Designing a minibinder against a Nocardiopsaceae prenyltransferase

A partly oily, partly charged surface poses a double problem: a binder must cover the nonpolar side chains while offering partners to the polar groups it takes away from water. This site on a prenyltransferase from Nocardiopsaceae was such a surface, with leucine, valine and tyrosine lying among threonines, arginines and a glutamate. All structures and outcomes here are a model's predictions, plausible but untested by experiment.

The target sequence: MDTTTRDMLHAAEHFIARNARLLDRYRYAHHFQSEPARTVRAVLNTYRNVDGGYGNALHPELRGHGSQPIVTARALRILDELGYLPASLVDAACRYLRSVTQPDGGVPPVLPNVRYTESAPWWREHDDFASALNPTAAIAGLLHKHRATSEWRDRATAFSWQRISALNWTDAEEAEAVCLFLQHAPDQERARAEFARLAPVLRATVALDPAAHGRAHTPLDLARRPDDWARTLFSDAEINAHLDALAAAQEEDGGWRYRDTWSPGPDMEQRGAYTVDCLLTLRAYGRLSRPASGSVPRPTPPARA

The starting 70-residue minibinder: MFDFDDDEDESIQLFRFAIKILRPGYTDEQINRFIFDDDFDDEELRRELRELLDENLPDLERQFEEFLEE

Predicted starting complex, target first:
Amino acid sequence: MDTTTRDMLHAAEHFIARNARLLDRYRYAHHFQSEPARTVRAVLNTYRNVDGGYGNALHPELRGHGSQPIVTARALRILDELGYLPASLVDAACRYLRSVTQPDGGVPPVLPNVRYTESAPWWREHDDFASALNPTAAIAGLLHKHRATSEWRDRATAFSWQRISALNWTDAEEAEAVCLFLQHAPDQERARAEFARLAPVLRATVALDPAAHGRAHTPLDLARRPDDWARTLFSDAEINAHLDALAAAQEEDGGWRYRDTWSPGPDMEQRGAYTVDCLLTLRAYGRLSRPASGSVPRPTPPARA
Amino acid sequence: MFDFDDDEDESIQLFRFAIKILRPGYTDEQINRFIFDDDFDDEELRRELRELLDENLPDLERQFEEFLEE
């Protein structure tokens, strides 16, 4: 490990120890200090409700105790990050998701009760409670990735295919959910065809200017790992420029700036989680503990459309 | 005085300590079930633990470090 990488990790560790919530301190310790994944699971479990969903400000923007679909998706992403998605937690999450699934098989990002919580203004003002690809497709994709069978997964999969087949434009958060779904969906021939059709739409959701980090979604928000299908949406030069910009964007306090701010406490919680995410992205691309090679690994491209 | 398993990392020991504060009458088996058994359901304890970790983590960590030094 070279001196620059050691200095970056040391600064991030200091930021996380002083500012991050316990969940993200343990995520850092697990990934960078060889601590067991069970510590992360123990903290994550305190966010789970009896209905099997997740709430309790696991998502820093969503402060209510009650379960929300997008907060449940965030928990499942953390479990996926740990390589741990047991049938018991899948069954519990699907029990919750079934209770909030609309007739078309999808779930909304948030339920109307978010309006009665001290959540971020854009969630409190949110007025579209229709089922959506974010988080429905993301959750279905994660369940397929882990080969986790459920009736809810199959309904959510049908919903996701129907919405993706009609998709002509989208935003970055929905694009991320779509990419996650397509990479792991059943019928990989169809998935590759849809990904190829949507490639310009997906690419258009992010800012290509490397200086946009901390203000807008960037290619690295879609292509978090070299083996993500979304990696193929961007050139080696574009990815390298954004990786250089991401590494250079570490703040003087050791953390990374998050694009959305609304309240100092929740904002710091989000920066804690995001700092771990940025470090994981840099490591996935060989920027933290890399041997002498400087090349960004090329992912396996999706099959021909 | 209860003893932690020397092979168990301090992060899990902190959780055991927090649970003992909130539920002094819990046995080690009940604590293990709460932490590791996905079927165990004590929603009130989860909520109280969430609040303790959200509102008082520095104080909890200080108390835990003092306990370890005894």

The binder's first helix laid S11, I12 and F15 against a target patch formed by Y26, R38, T39, A42 and V43. Its third helix brought R46, L49 and R50 around target T46, and L53 and L57 against target L22. Each design changed the binder and was compared with the baseline, the best design up to that point.

It was through D to G at position 9, L to I at 14 and R to L at 50 that the binder was first modified, and its predicted affinity fell sharply. The model could not place it reliably. Binder D9 had formed a salt bridge with target R38, while R50 had hydrogen-bonded to target T46 and rested against Y47 and N56. Neither glycine nor leucine could supply those polar contacts, so either loss may have mattered.

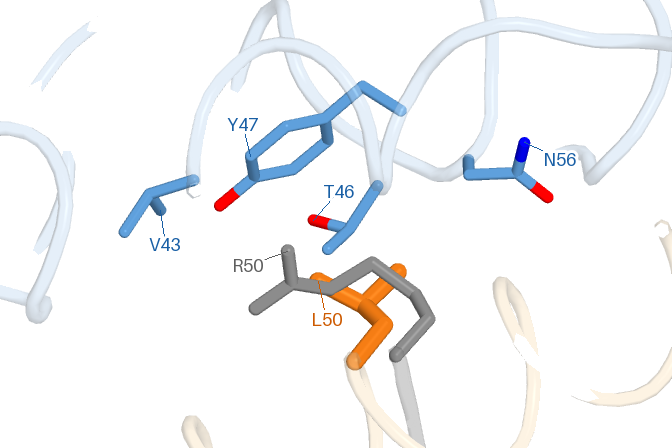
R to L at position 50, with the old side chain gray, the new one orange and target V43, T46, Y47 and N56 blue. Each close-up shows one of several predicted models, with close polar atoms joined by dashes; the description keeps to bonds found in a majority of the models.

Upon changing S to K at position 11, R to E at 50 and L to Y at 53, the modelled complex formed far less readily. No dependable pose emerged. The changes reversed the charge beside target T46 and put larger side chains against target Y26 and L22, and their effects could not be separated.

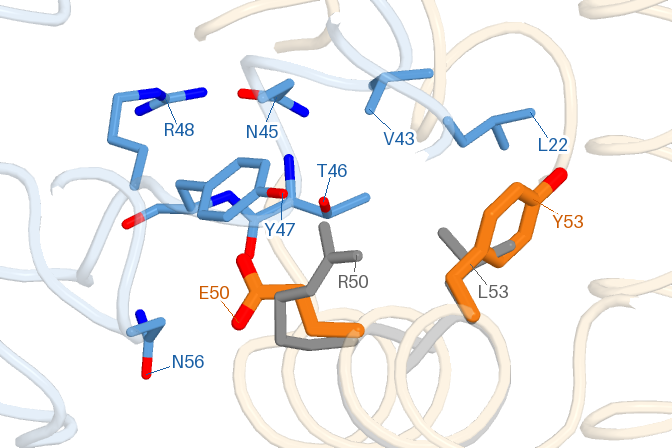
R to E at position 50 and L to Y at 53, laid onto the baseline pose near target L22, T46, Y47 and N56.

The model suggested that I to Q at position 12, D to I at 38 and R to H at 46 left affinity far lower than before. The binder's placement became uncertain. Its I12 had leaned on target R38 and T39, its D38 had hydrogen-bonded to target S88, and its R46 had reached the backbone of target R48. Each replacement plausibly lacked the polarity or length suited to its role.

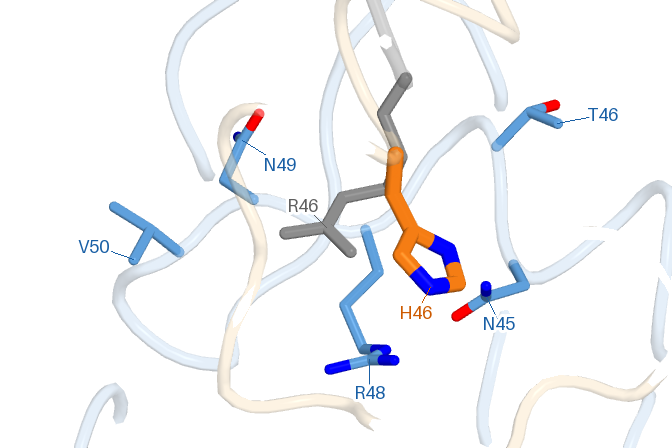
R to H at position 46, laid onto the baseline pose near target N45, T46 and R48.

After D to F at position 41 and R to L at 46, the predicted affinity was lower. Binder F41 lay against target R48, N49 and V50, where aspartate had only grazed V50. Binder L46 still touched target T46 but lost the hydrogen bond to the R48 backbone, and binder R50 switched its hydrogen bond from target T46 to N56. The added packing apparently did not repay the disturbed polar contacts.

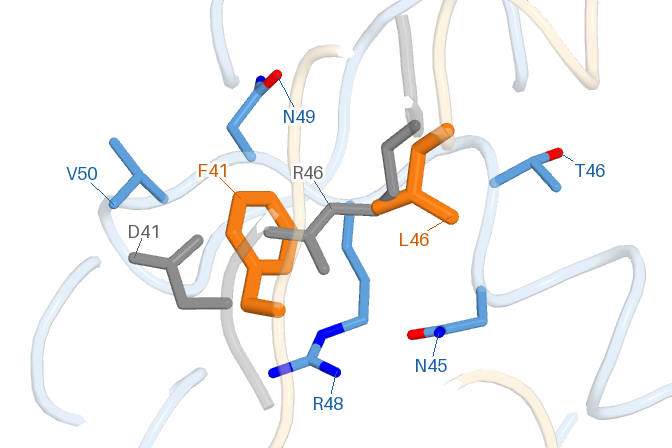
R to L at position 46 and D to F at 41, beside target T46, R48, N49 and V50.

Once F to W at position 34, R to Q at 50 and L to F at 57 were introduced, the binder was expected to grip far more loosely than the baseline. It had no trustworthy pose. Glutamine can hydrogen-bond but lacks arginine's reach and charge, although the larger side chains near target N45 and L22 could also have been responsible.

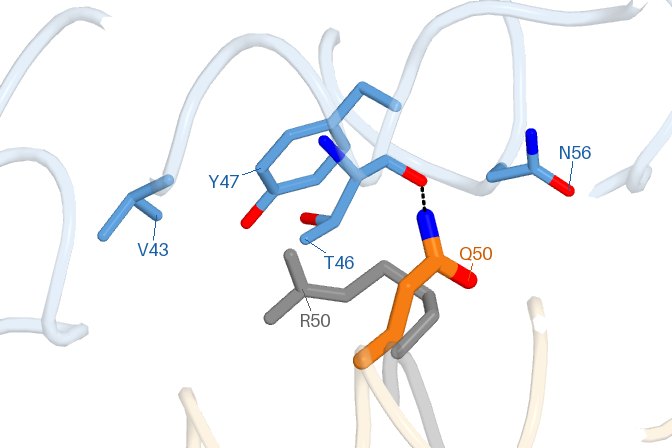
R to Q at position 50, beside target V43, T46, Y47 and N56.

The binder was next modified through D to P at position 6, S to P at 11 and L to F at 14, and its predicted affinity rose. Binder L14 had only brushed target Y26, whereas F14 settled against target L22. Binder P11 gave up serine's backbone hydrogen bond to target Y26 but packed against Y26, E35 and T39. Position 6 made no lasting contact before or after. The aromatic ring may have buried more nonpolar surface, and proline may have steadied the start of the helix, but neither was tested alone. All three changes entered the baseline.

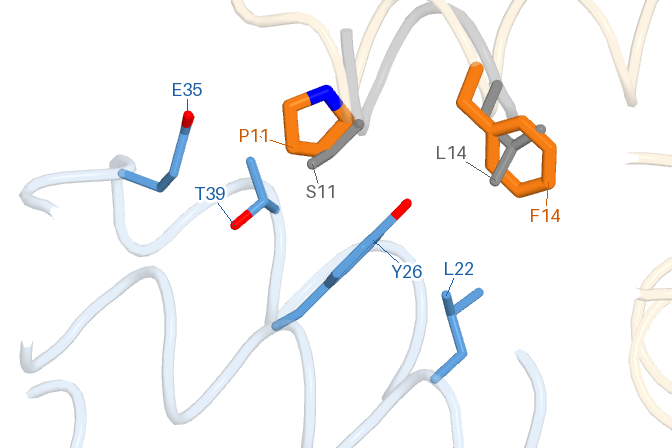
S to P at position 11 and L to F at 14, beside target L22, Y26, E35 and T39.

Upon changing D to E at position 5 and D to S at 9, the complex was predicted to form more readily. Binder D9 had paired with target R38 but also sat near the like charge of target E35. S9 gave up the salt bridge and hydrogen-bonded to E35. Replacing repulsion with a hydrogen bond probably helped, though position 5, without steady contacts, could have acted indirectly. Elsewhere, binder D38 shifted from target L89 toward P86. Both changes were carried forward.

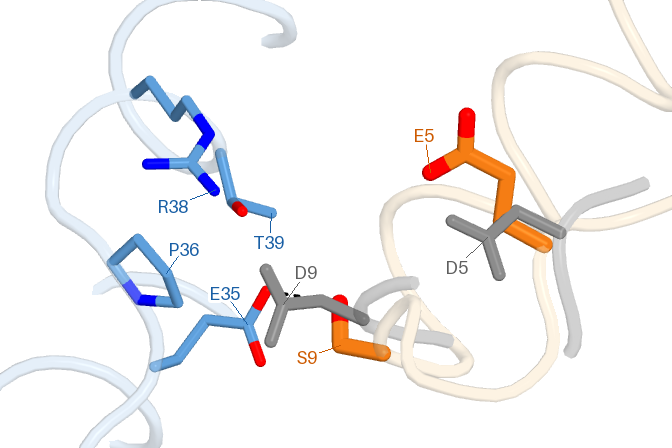
D to S at position 9 and D to E at 5, with target E35, P36, R38 and T39.

According to the model, I to Y at position 35, D to E at 41 and R to E at 46 left affinity much lower than before. No convincing complex remained. In the baseline, binder R46 donated hydrogen bonds to the backbone of target N45 and R48, which glutamate's side chain could not do. The tyrosine might also have crowded target A42.

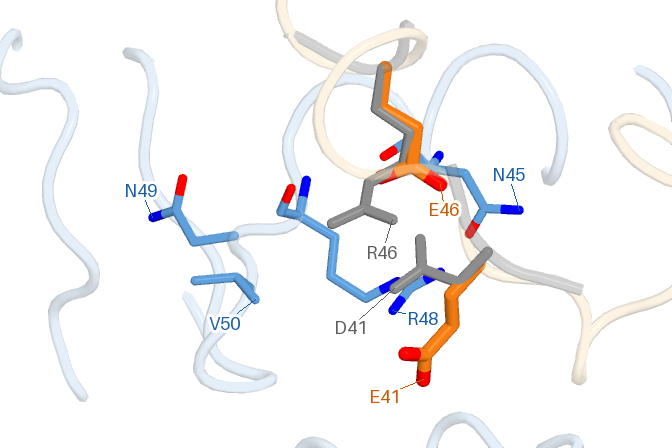
R to E at position 46 and D to E at 41, laid onto the baseline pose near target N45, R48 and V50.

After D to N at position 28 and E to L at 61, the computed affinity was about the same. Position 28 stayed out of steady contact. Binder L61 lost glutamate's salt bridge to target R25, while binder L57 gained packing against target L22. Either the bridge was worth little, as exposed ones often are, or the packing compensated. The baseline was kept.

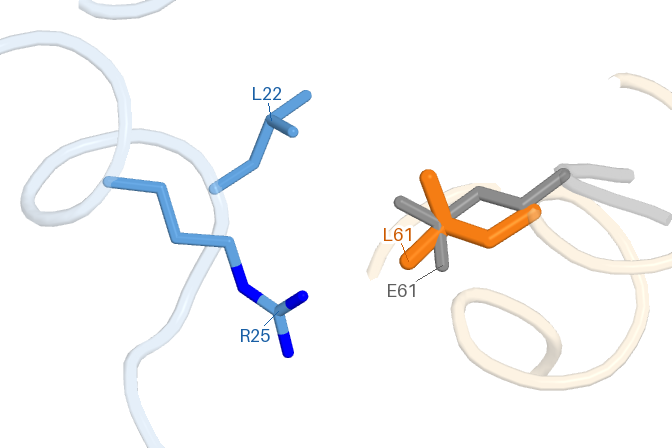
E to L at position 61, with target L22 and R25.

Once F to R at position 14, R to I at 50 and L to W at 57 were in place, the predicted grip was far looser than the baseline's. The model found no reliable arrangement. Possible causes included a charge beside nonpolar target L22, the bulk of tryptophan, and the loss of binder R50's hydrogen bonds to target T46 and Y47.

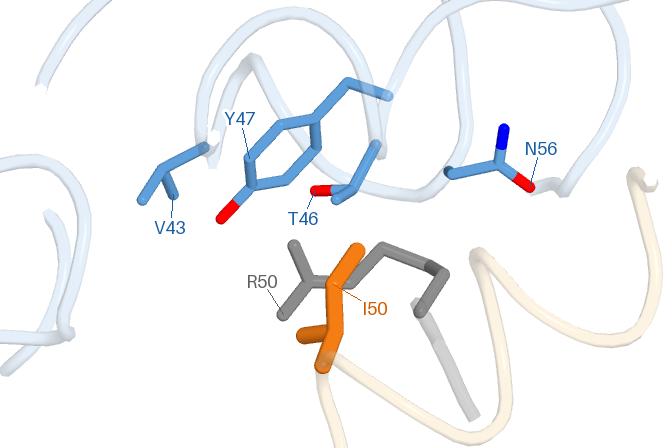
R to I at position 50, beside target V43, T46, Y47 and N56.

It was through F to G at position 15, D to N at 38 and R to M at 50 that the binder was then altered, and its modelled affinity fell steeply. Its pose was unresolved. Glycine removed the ring covering target A42 and V43 and tends to weaken helices. Asparagine removed the charge paired with target R41, and methionine lacked arginine's hydrogen-bond donors. Any of these might have sufficed.

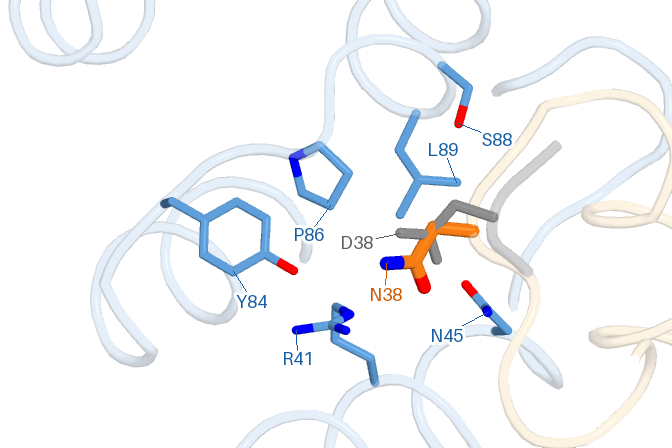
D to N at position 38, laid onto the baseline pose near target R41, P86 and S88.

Upon changing L to T at position 49 and L to A at 53, the predicted complex formed much less readily. The smaller residues still touched target T46 and L22, respectively, but the binder's loop rearranged, with D38 and D39 losing their hydrogen bonds to target S88. Touching was seemingly not enough, and the leucines' bulk may have been needed to seat the helix.

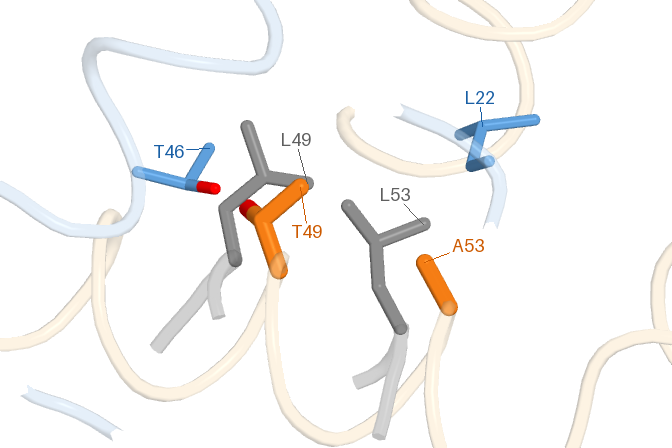
L to A at position 53 and L to T at 49, beside target L22 and T46.

The model indicated that I to V at position 35, R to Q at 50 and E to I at 61 left affinity far below the baseline's. It gave no clear placement. Binder I35 had scarcely met target A42, and losing the bridge to target R25 had been tolerated earlier, so suspicion fell mainly on the loss of binder R50.

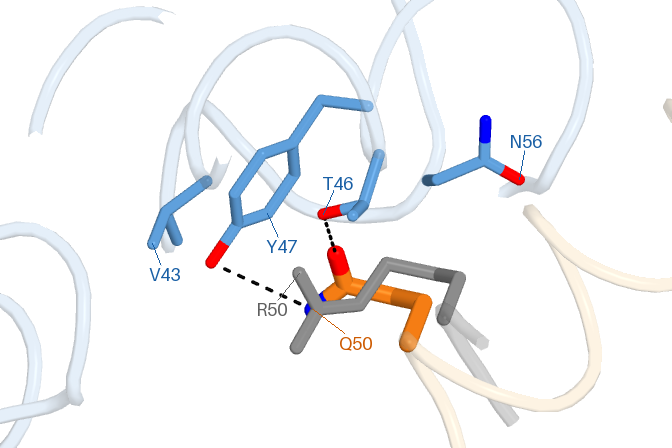
R to Q at position 50, with target V43, T46, Y47 and N56.

After F to H at position 14, F to I at 36 and L to V at 57, the expected affinity was much lower. The pose was doubtful even with binder R50 intact. Binder F14 had covered target L22, F36 had lain against target R38, and L57 had skimmed target L22 and R25. Smaller or more polar replacements probably covered these surfaces less well.

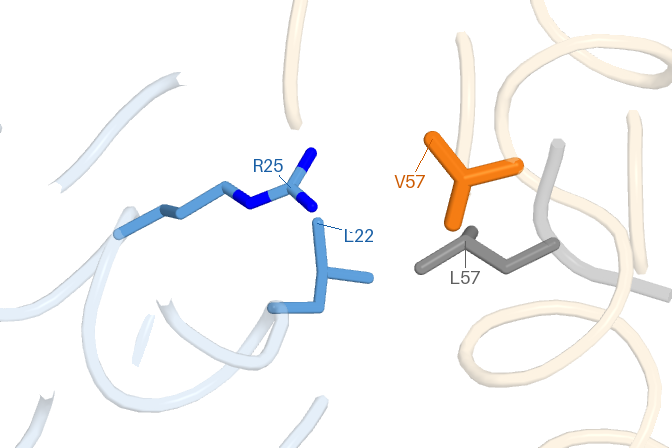
L to V at position 57, near target L22 and R25.

Once P to F at position 11, F to V at 14 and R to Y at 50 were introduced, the binder was predicted to hold on far more loosely than the baseline. It could not be positioned with confidence. The changes added bulk beside target Y26 and E35, shortened the reach toward target L22, and replaced the arginine at target T46 and Y47, leaving no single identifiable cause.

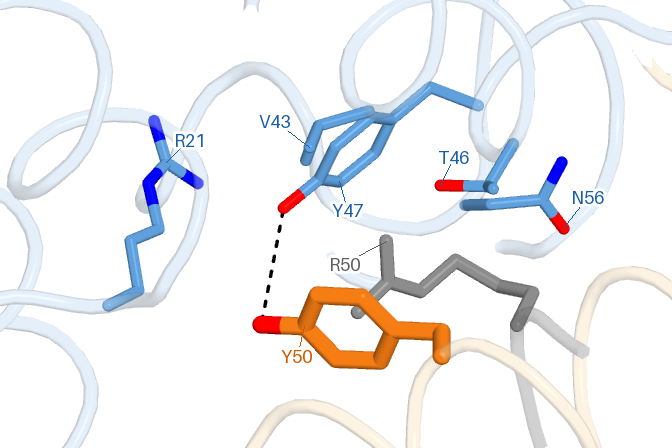
R to Y at position 50, with target R21, T46, Y47 and N56.

The binder was also modified through E to R at position 55 and E to L at 61, and its predicted affinity fell. The bridge to target R25 was again lost, and binder R46 shifted its packing from target R48 to T46. Since L61 had been tolerated in another pairing, R55 was the likelier cause, but position 55 had no steady target contact, so the contacts left this result largely unexplained.

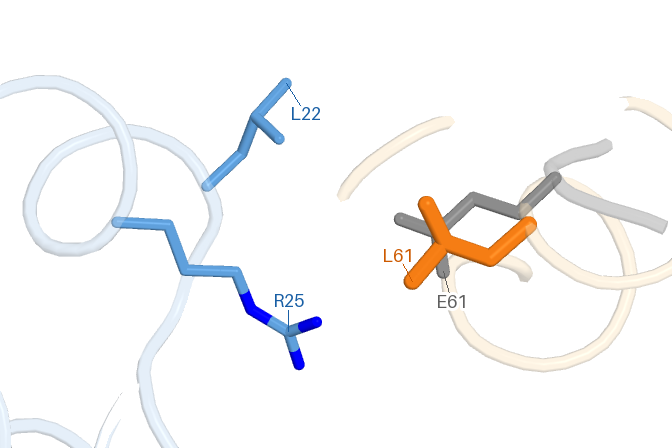
E to L at position 61, near target L22 and R25.

The best design overall combined D to E at position 5, D to P at 6, D to S at 9, S to P at 11 and L to F at 14. It was predicted to bind far better than the start, with a confidently modelled interface.

Its sequence: MFDFEPDESEPIQFFRFAIKILRPGYTDEQINRFIFDDDFDDEELRRELRELLDENLPDLERQFEEFLEE

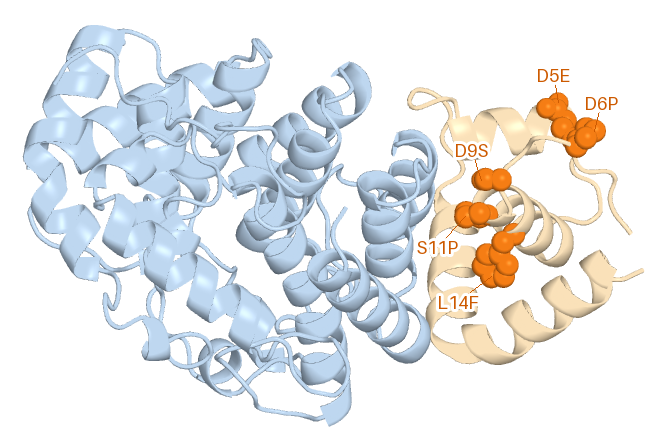
The whole final complex, with the target pale blue, the binder pale orange and the side chains that differ from the start as orange spheres.

The predictions favored a binder with long hydrogen-bond donors on its third helix: R50 for target T46 and Y47, and R46 for the backbone of target N45 and R48. Every design that replaced either fared worse, though always alongside other changes. Around these they favored substantial nonpolar side chains, with F14 and L53 on target L22, F15 on target A42 and V43, L49 on target T46, I12 on target T39 and F36 on target R38. At the edges they favored a small neutral donor at position 9 facing target E35, proline at 11, and an acid at 38 facing target R41, while the salt bridge from position 61 appeared dispensable. They argued against an acid next to target E35, against trading the arginines' hydrogen bonds for packing, and against making the nonpolar contacts smaller or more polar.